The target is a Cupin 2 conserved barrel domain-containing protein from Streptomyces mangrovisoli: MPKVSKLTASRVQQFGPVTDRREDMDGYTVEFVSFAADADLDGPLQALPGGQCPCPHWGYVFAGHVRFVFDDHEEVYETGDAFYTPPGHRPYVDAGTELLQFSPTEQLAELEQAIAKWMSQQQDG

The starting design is a minibinder of 64 residues: SLYEELQQAGDDFAEAVENGASKKEIKRLRKRMLRAMKKSYDNGDARAVFGAAIYYAYIMKKLN

Predicted starting complex, target first:
């Protein structure tokens, strides 16, 4: 039976201020993400209709603040909050944030594909 | 590994921007990072693209 923890994961990746620890569990991708700097996905999300993430998330904030912006409102979650974000959001994460997130693996893969498309478009600049 | 290549490409690009390298060198390193991201995605490591894309956006904001 798979599990993931903040310090032990089958896959750990660090890119500058972002550290991600992931495991796939029964159709969900479970990840612990740490942000040493402010972060967002505004660039990559331009490859999607409305510039919005189509993937829902269920999560918990161990430290910091995350803001999810929707068409008509926003939600801020902070240390100690468990949360659900439906599709149609843009995330903004403050430096120092550490969170846990569950996402349906298939829907997350769709977002990954959009990011790869956006990256390919950047090469043409 | 592809992960380590992409990580290094990002770090080299970030360092160049931080240190005020020439426009030519910054452009070269930016394209190198983008090529490394594509290579990781094309070889089945789509998950590396999330963290790398966030890092790329972070570096680009510092450049501007």

The site spans two neighboring surfaces of the target. One is built from strands and loops around F15, with charged residues such as R22 and D40 at its margins. The other is a largely helical stretch that includes I115, A116, W118 and M119. The binder's first helix meets the F15 surface, its second lies along the helical stretch, and its third reaches both.

All structures here are computed rather than measured, as is every verdict on whether an edit strengthens, weakens or preserves binding. Each candidate is made from the baseline, the best design so far, and compared with it.

The first candidate carries K38H, in the second helix, and predicted affinity is about the same. The lysine has no steady partner, and the histidine only grazes the target's M119, S120 and Q123. Neither side chain appears to contribute much, and the starting design remains the baseline.

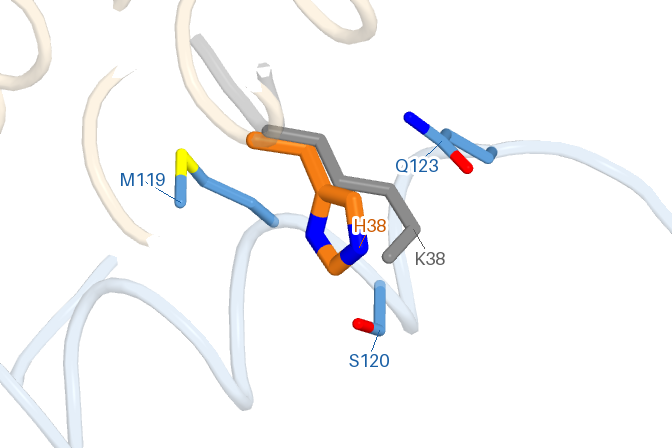
K38H beside target M119, S120 and Q123, with the old side chain in gray, the new one in orange and the target's residues in blue. Here and below, any dashes link polar atoms that lie close in one sampled model; the text follows the consensus of the predictions, so the two can differ.

K61L, in the third helix, brings a large predicted loss. The lysine forms a salt bridge with the target's D40, a pairing that uncharged leucine cannot make. The candidate has no reliably modelled position on the target, which suggests that the bridge helps locate this end of the helix. Lysine stays.

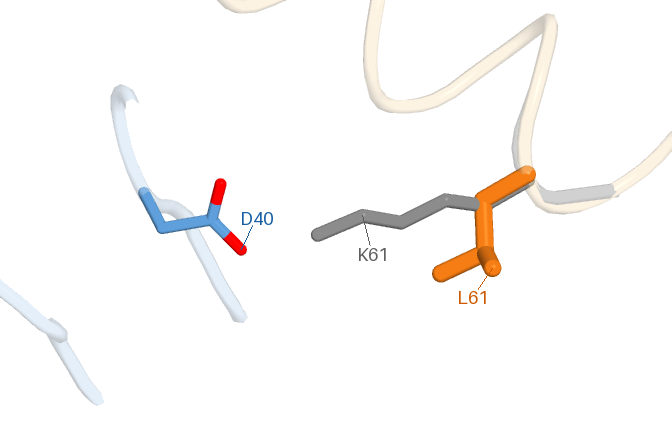
K61L laid onto the earlier design's pose, with target D40.

With G51Y, also in the third helix, the modelled interaction gets stronger. Glycine, lacking a side chain, hardly reaches the target's F15 and V18. Tyrosine packs against both, extends to target D20 and V33, and forms a hydrogen bond with target E31. The likely advantage is a ring that fills vacant space over nonpolar residues while carrying a hydroxyl toward polar ones. Nearby, binder D45 and R47 gain salt bridges with target R22 and E31, respectively. This candidate becomes the baseline.

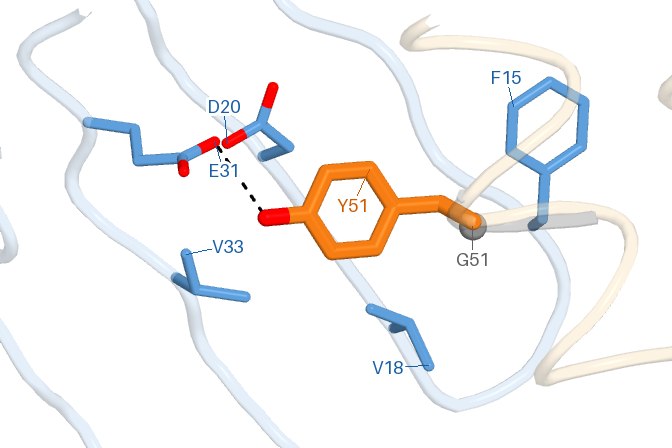
G51Y among target F15, V18, D20, E31 and V33.

The L34H candidate is predicted to bind far more weakly. From the second helix, leucine rests against the target's Q122 and Q123, and its backbone forms a hydrogen bond with the latter. Histidine yields no dependable model of the complex, perhaps because a flat, polar ring fits poorly in the space of a branched hydrocarbon. The edit is dropped.

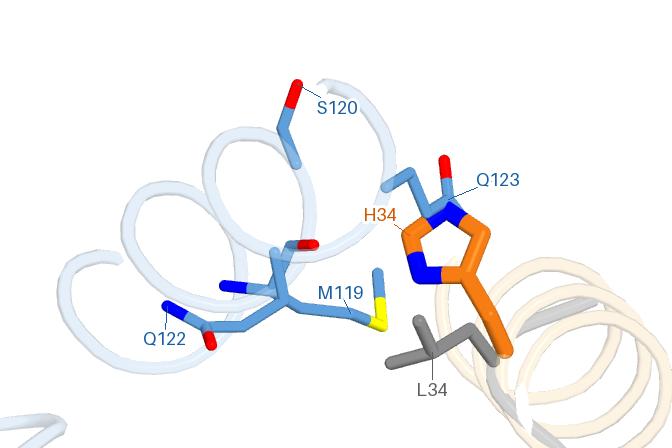
L34H laid onto the earlier design's pose, with target M119, S120, Q122 and Q123.

Farther along that helix, Y41F makes predicted affinity much lower. The tyrosine lies against the target's A116, and with phenylalanine the binder's placement becomes uncertain. Only the hydroxyl is removed, so a polar tip seems to matter, although the A116 contact does not explain why. Tyrosine is retained.

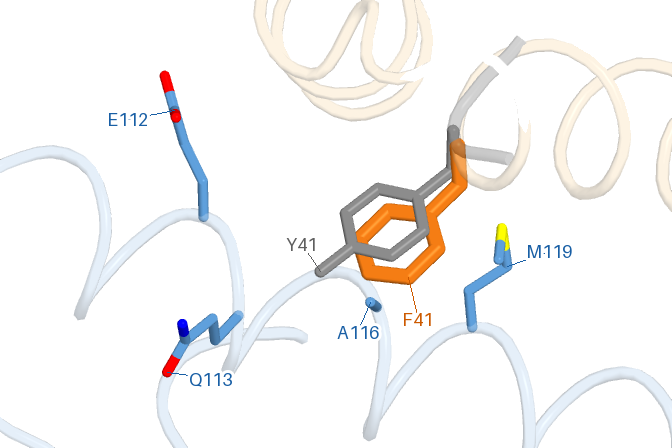
Y41F laid onto the earlier design's pose, with target E112, Q113, A116 and M119.

Q7L, in the first helix, gives a predicted loss. Glutamine both packs against the target's F15 and forms a hydrogen bond with the target backbone at Q14. Leucine preserves the packing, but its side chain cannot make the bond, which probably helps align the helix with the strand. The baseline stands.

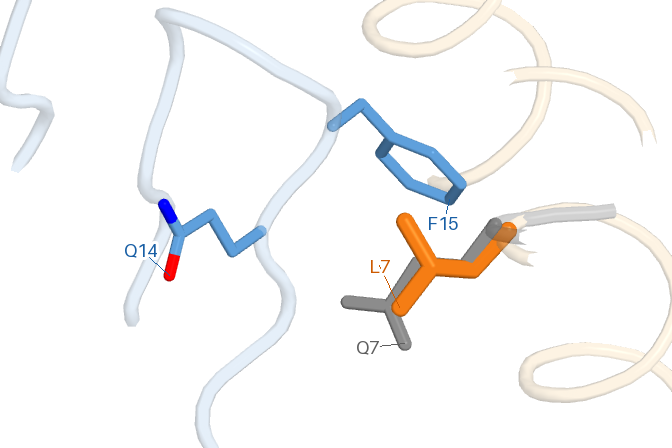
Q7L beside target Q14 and F15.

A53M, in the third helix, leaves the modelled interaction about as strong as before. Alanine only brushes the target's I115 and W118, whereas methionine settles against its P44, W118 and M119. Contacts shift elsewhere too: binder Y41 gains a hydrogen bond to target Q113, while binder R30 loses its bonds to the target backbone. The gains and losses may cancel, and the edit is not carried forward.

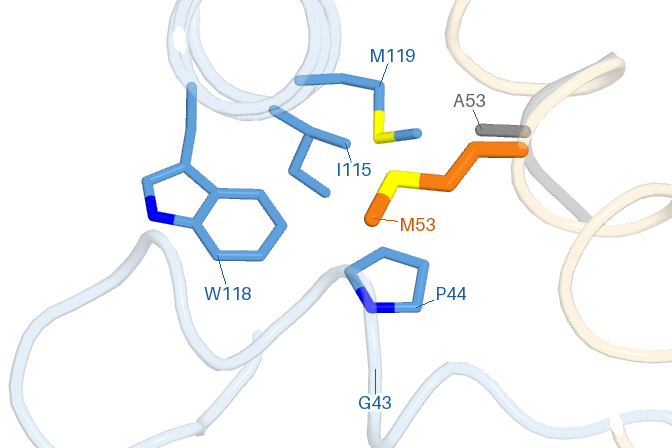
A53M with target G43, P44, I115, W118 and M119.

For L6E, in the first helix, the predicted loss is large. Leucine sits against the target's F15, and with glutamate no trustworthy bound arrangement emerges. A plausible cause is the cost of drawing a carboxylate out of water to face a nonpolar ring. Leucine is kept.

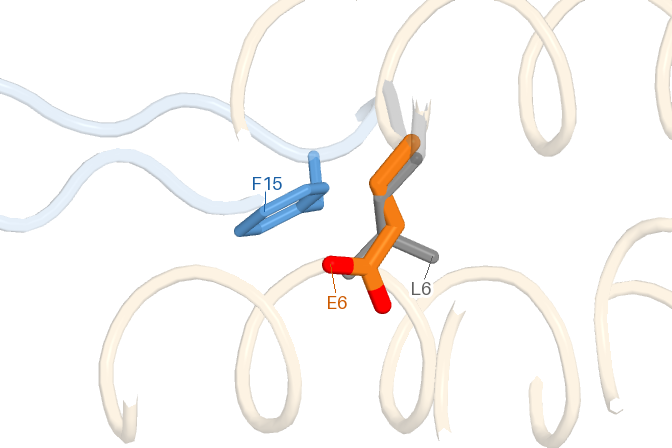
L6E laid onto the earlier design's pose, with target F15.

K38H, now made on the baseline containing Y51, produces no appreciable change in predicted affinity. Lysine skims the target's M119 and Q123, and histidine is just as loosely associated with its S120 and Q123. The position again looks peripheral, and lysine remains.

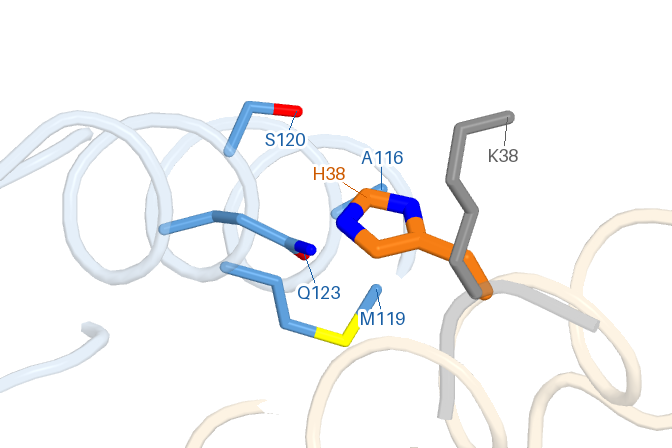
K38H near target A116, M119, S120 and Q123.

With Y56F, in the third helix, the modelled interaction gets far weaker. Tyrosine packs against the target's W118 and Q122, while the phenylalanine candidate cannot be placed with any assurance. The hydroxyl may suit this partly polar setting, but it shows no hydrogen bond to the target that would account for the result. The edit is set aside.

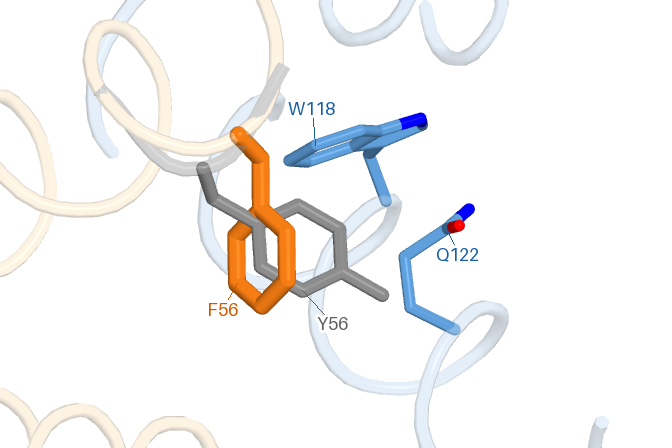
Y56F laid onto the earlier design's pose, with target W118 and Q122.

The L6A candidate is predicted to bind much more weakly and is not kept. Alanine still contacts the target's F15, but it offers less nonpolar surface than leucine. Among other shifts, binder D45 loses its hydrogen bond to target Q13 and its salt bridge with target R22. Taken with L6E, this suggests that position 6 needs hydrophobic bulk, whether to cover F15 or to brace the binder's own helices.

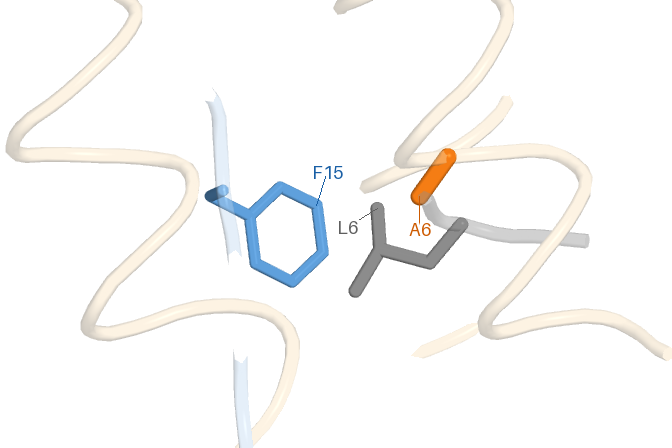
L6A beside target F15.

A48Q, near the start of the third helix, yields a predicted gain. Alanine contacts the target's F15, and the longer glutamine keeps that contact while reaching target Q13. Broader coverage of the strand by a polar side chain may be the benefit, even though binder D45 gives up its bonds to target Q13 and R22. Those bonds alone are therefore unlikely to explain the L6A result. A48Q joins G51Y in the baseline.

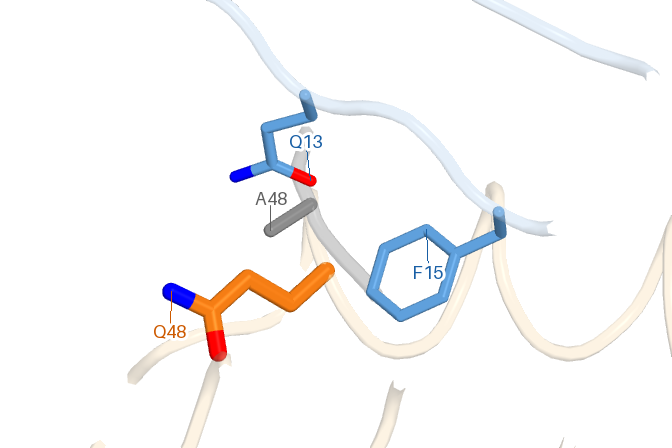
A48Q with target Q13 and F15.

Predicted affinity is lower with Y41E. In the current baseline, the tyrosine forms a hydrogen bond with the target's Q113 and lies along its A116, K117 and S120. Glutamate retains the packing but loses the bond. Since phenylalanine also fares poorly here, the position seems to favor a hydroxyl held at the far end of a ring. The baseline is unchanged.

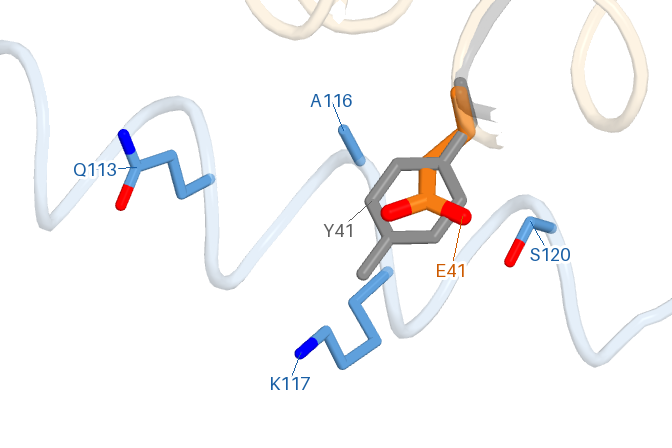
Y41E alongside target Q113, A116, K117 and S120.

Y3L, in the first helix, weakens the modelled interaction. Tyrosine spans the target's Q13 and F15 and forms a hydrogen bond with its backbone at Q14. Leucine keeps only the F15 contact, and binder Q48 also slips away from that ring. As at position 7, nonpolar packing alone appears to be a poor substitute for packing combined with a backbone bond. The edit is discarded.

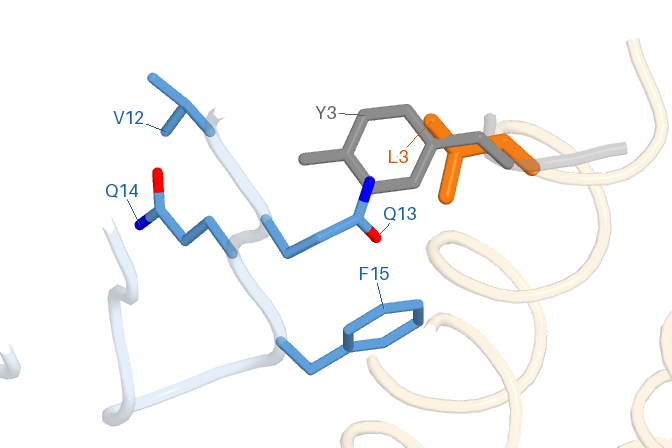
Y3L beside target V12, Q13, Q14 and F15.

The A57F candidate is predicted to bind more tightly. From the third helix, alanine scarcely reaches the target's P44. Phenylalanine fits against G43 and P44 in one target helix and W118 and M119 in another. The ring probably fills a nonpolar recess between them, enough to outweigh the lost contact between binder Q48 and target F15. A57F is added to the baseline.

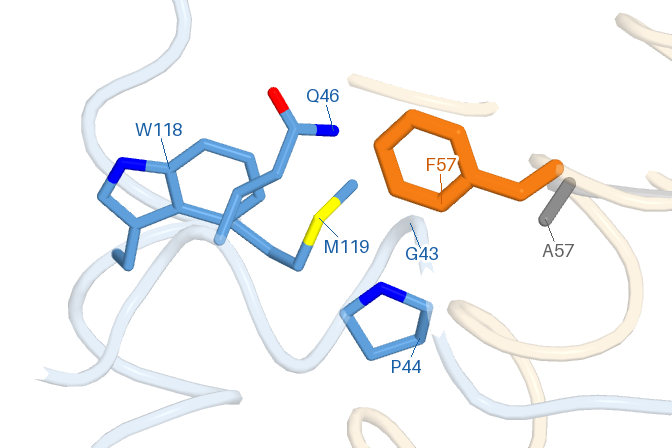
A57F among target G43, P44, Q46, W118 and M119.

Q48N leaves predicted affinity essentially level. Glutamine packs against the target's Q13, whereas the shorter asparagine forms a hydrogen bond with it and contacts target F15. The two amides seem to be comparable ways of meeting this strand, and glutamine stays.

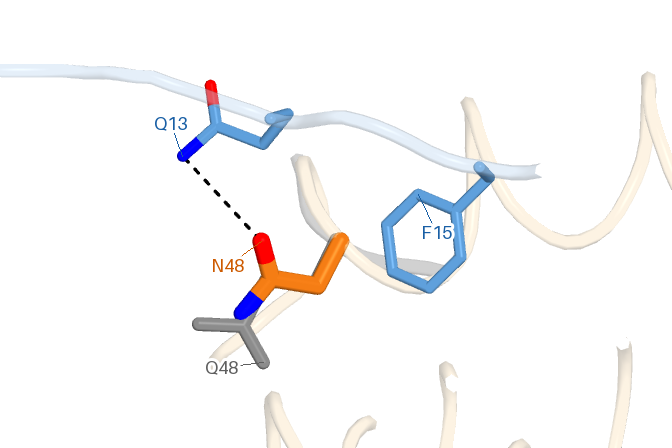
Q48N with target Q13 and F15.

The best design overall combines A48Q, G51Y and A57F: SLYEELQQAGDDFAEAVENGASKKEIKRLRKRMLRAMKKSYDNGDARQVFYAAIYYFYIMKKLN

It is predicted to bind far more tightly than the starting design, and its interface is modelled with confidence.

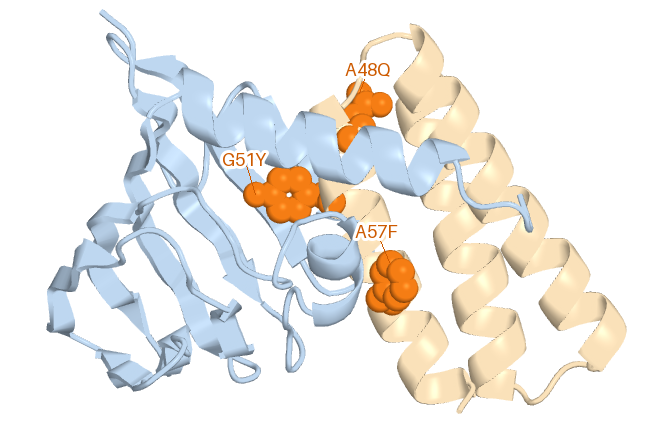
The whole final complex, with the target in pale blue, the binder in pale orange and the side chains changed by A48Q, G51Y and A57F as orange spheres.

Against this target, the predictions favor a binder that surrounds the target's F15 and extends aromatic side chains from the third helix into the space on either side. Tyrosine suits binder position 51, where it covers target F15 and V18 and, in the final model, forms hydrogen bonds with target D20, R22 and E31. Phenylalanine suits position 57, between target P44, W118 and M119, and either glutamine or asparagine serves at 48, beside target Q13. The models also favor keeping the binder's Y3 and Q7 for their bonds to the target backbone, L6 and L34 for nonpolar bulk, Y41 and Y56 with their hydroxyls intact, and a positive K61 opposite target D40.

They disfavor trading these polar groups for purely hydrophobic ones, shrinking or charging binder position 6, and placing histidine at 34 or glutamate at 41. Histidine at the peripheral position 38 brings no predicted benefit, and neither does methionine at 53, despite its added contacts.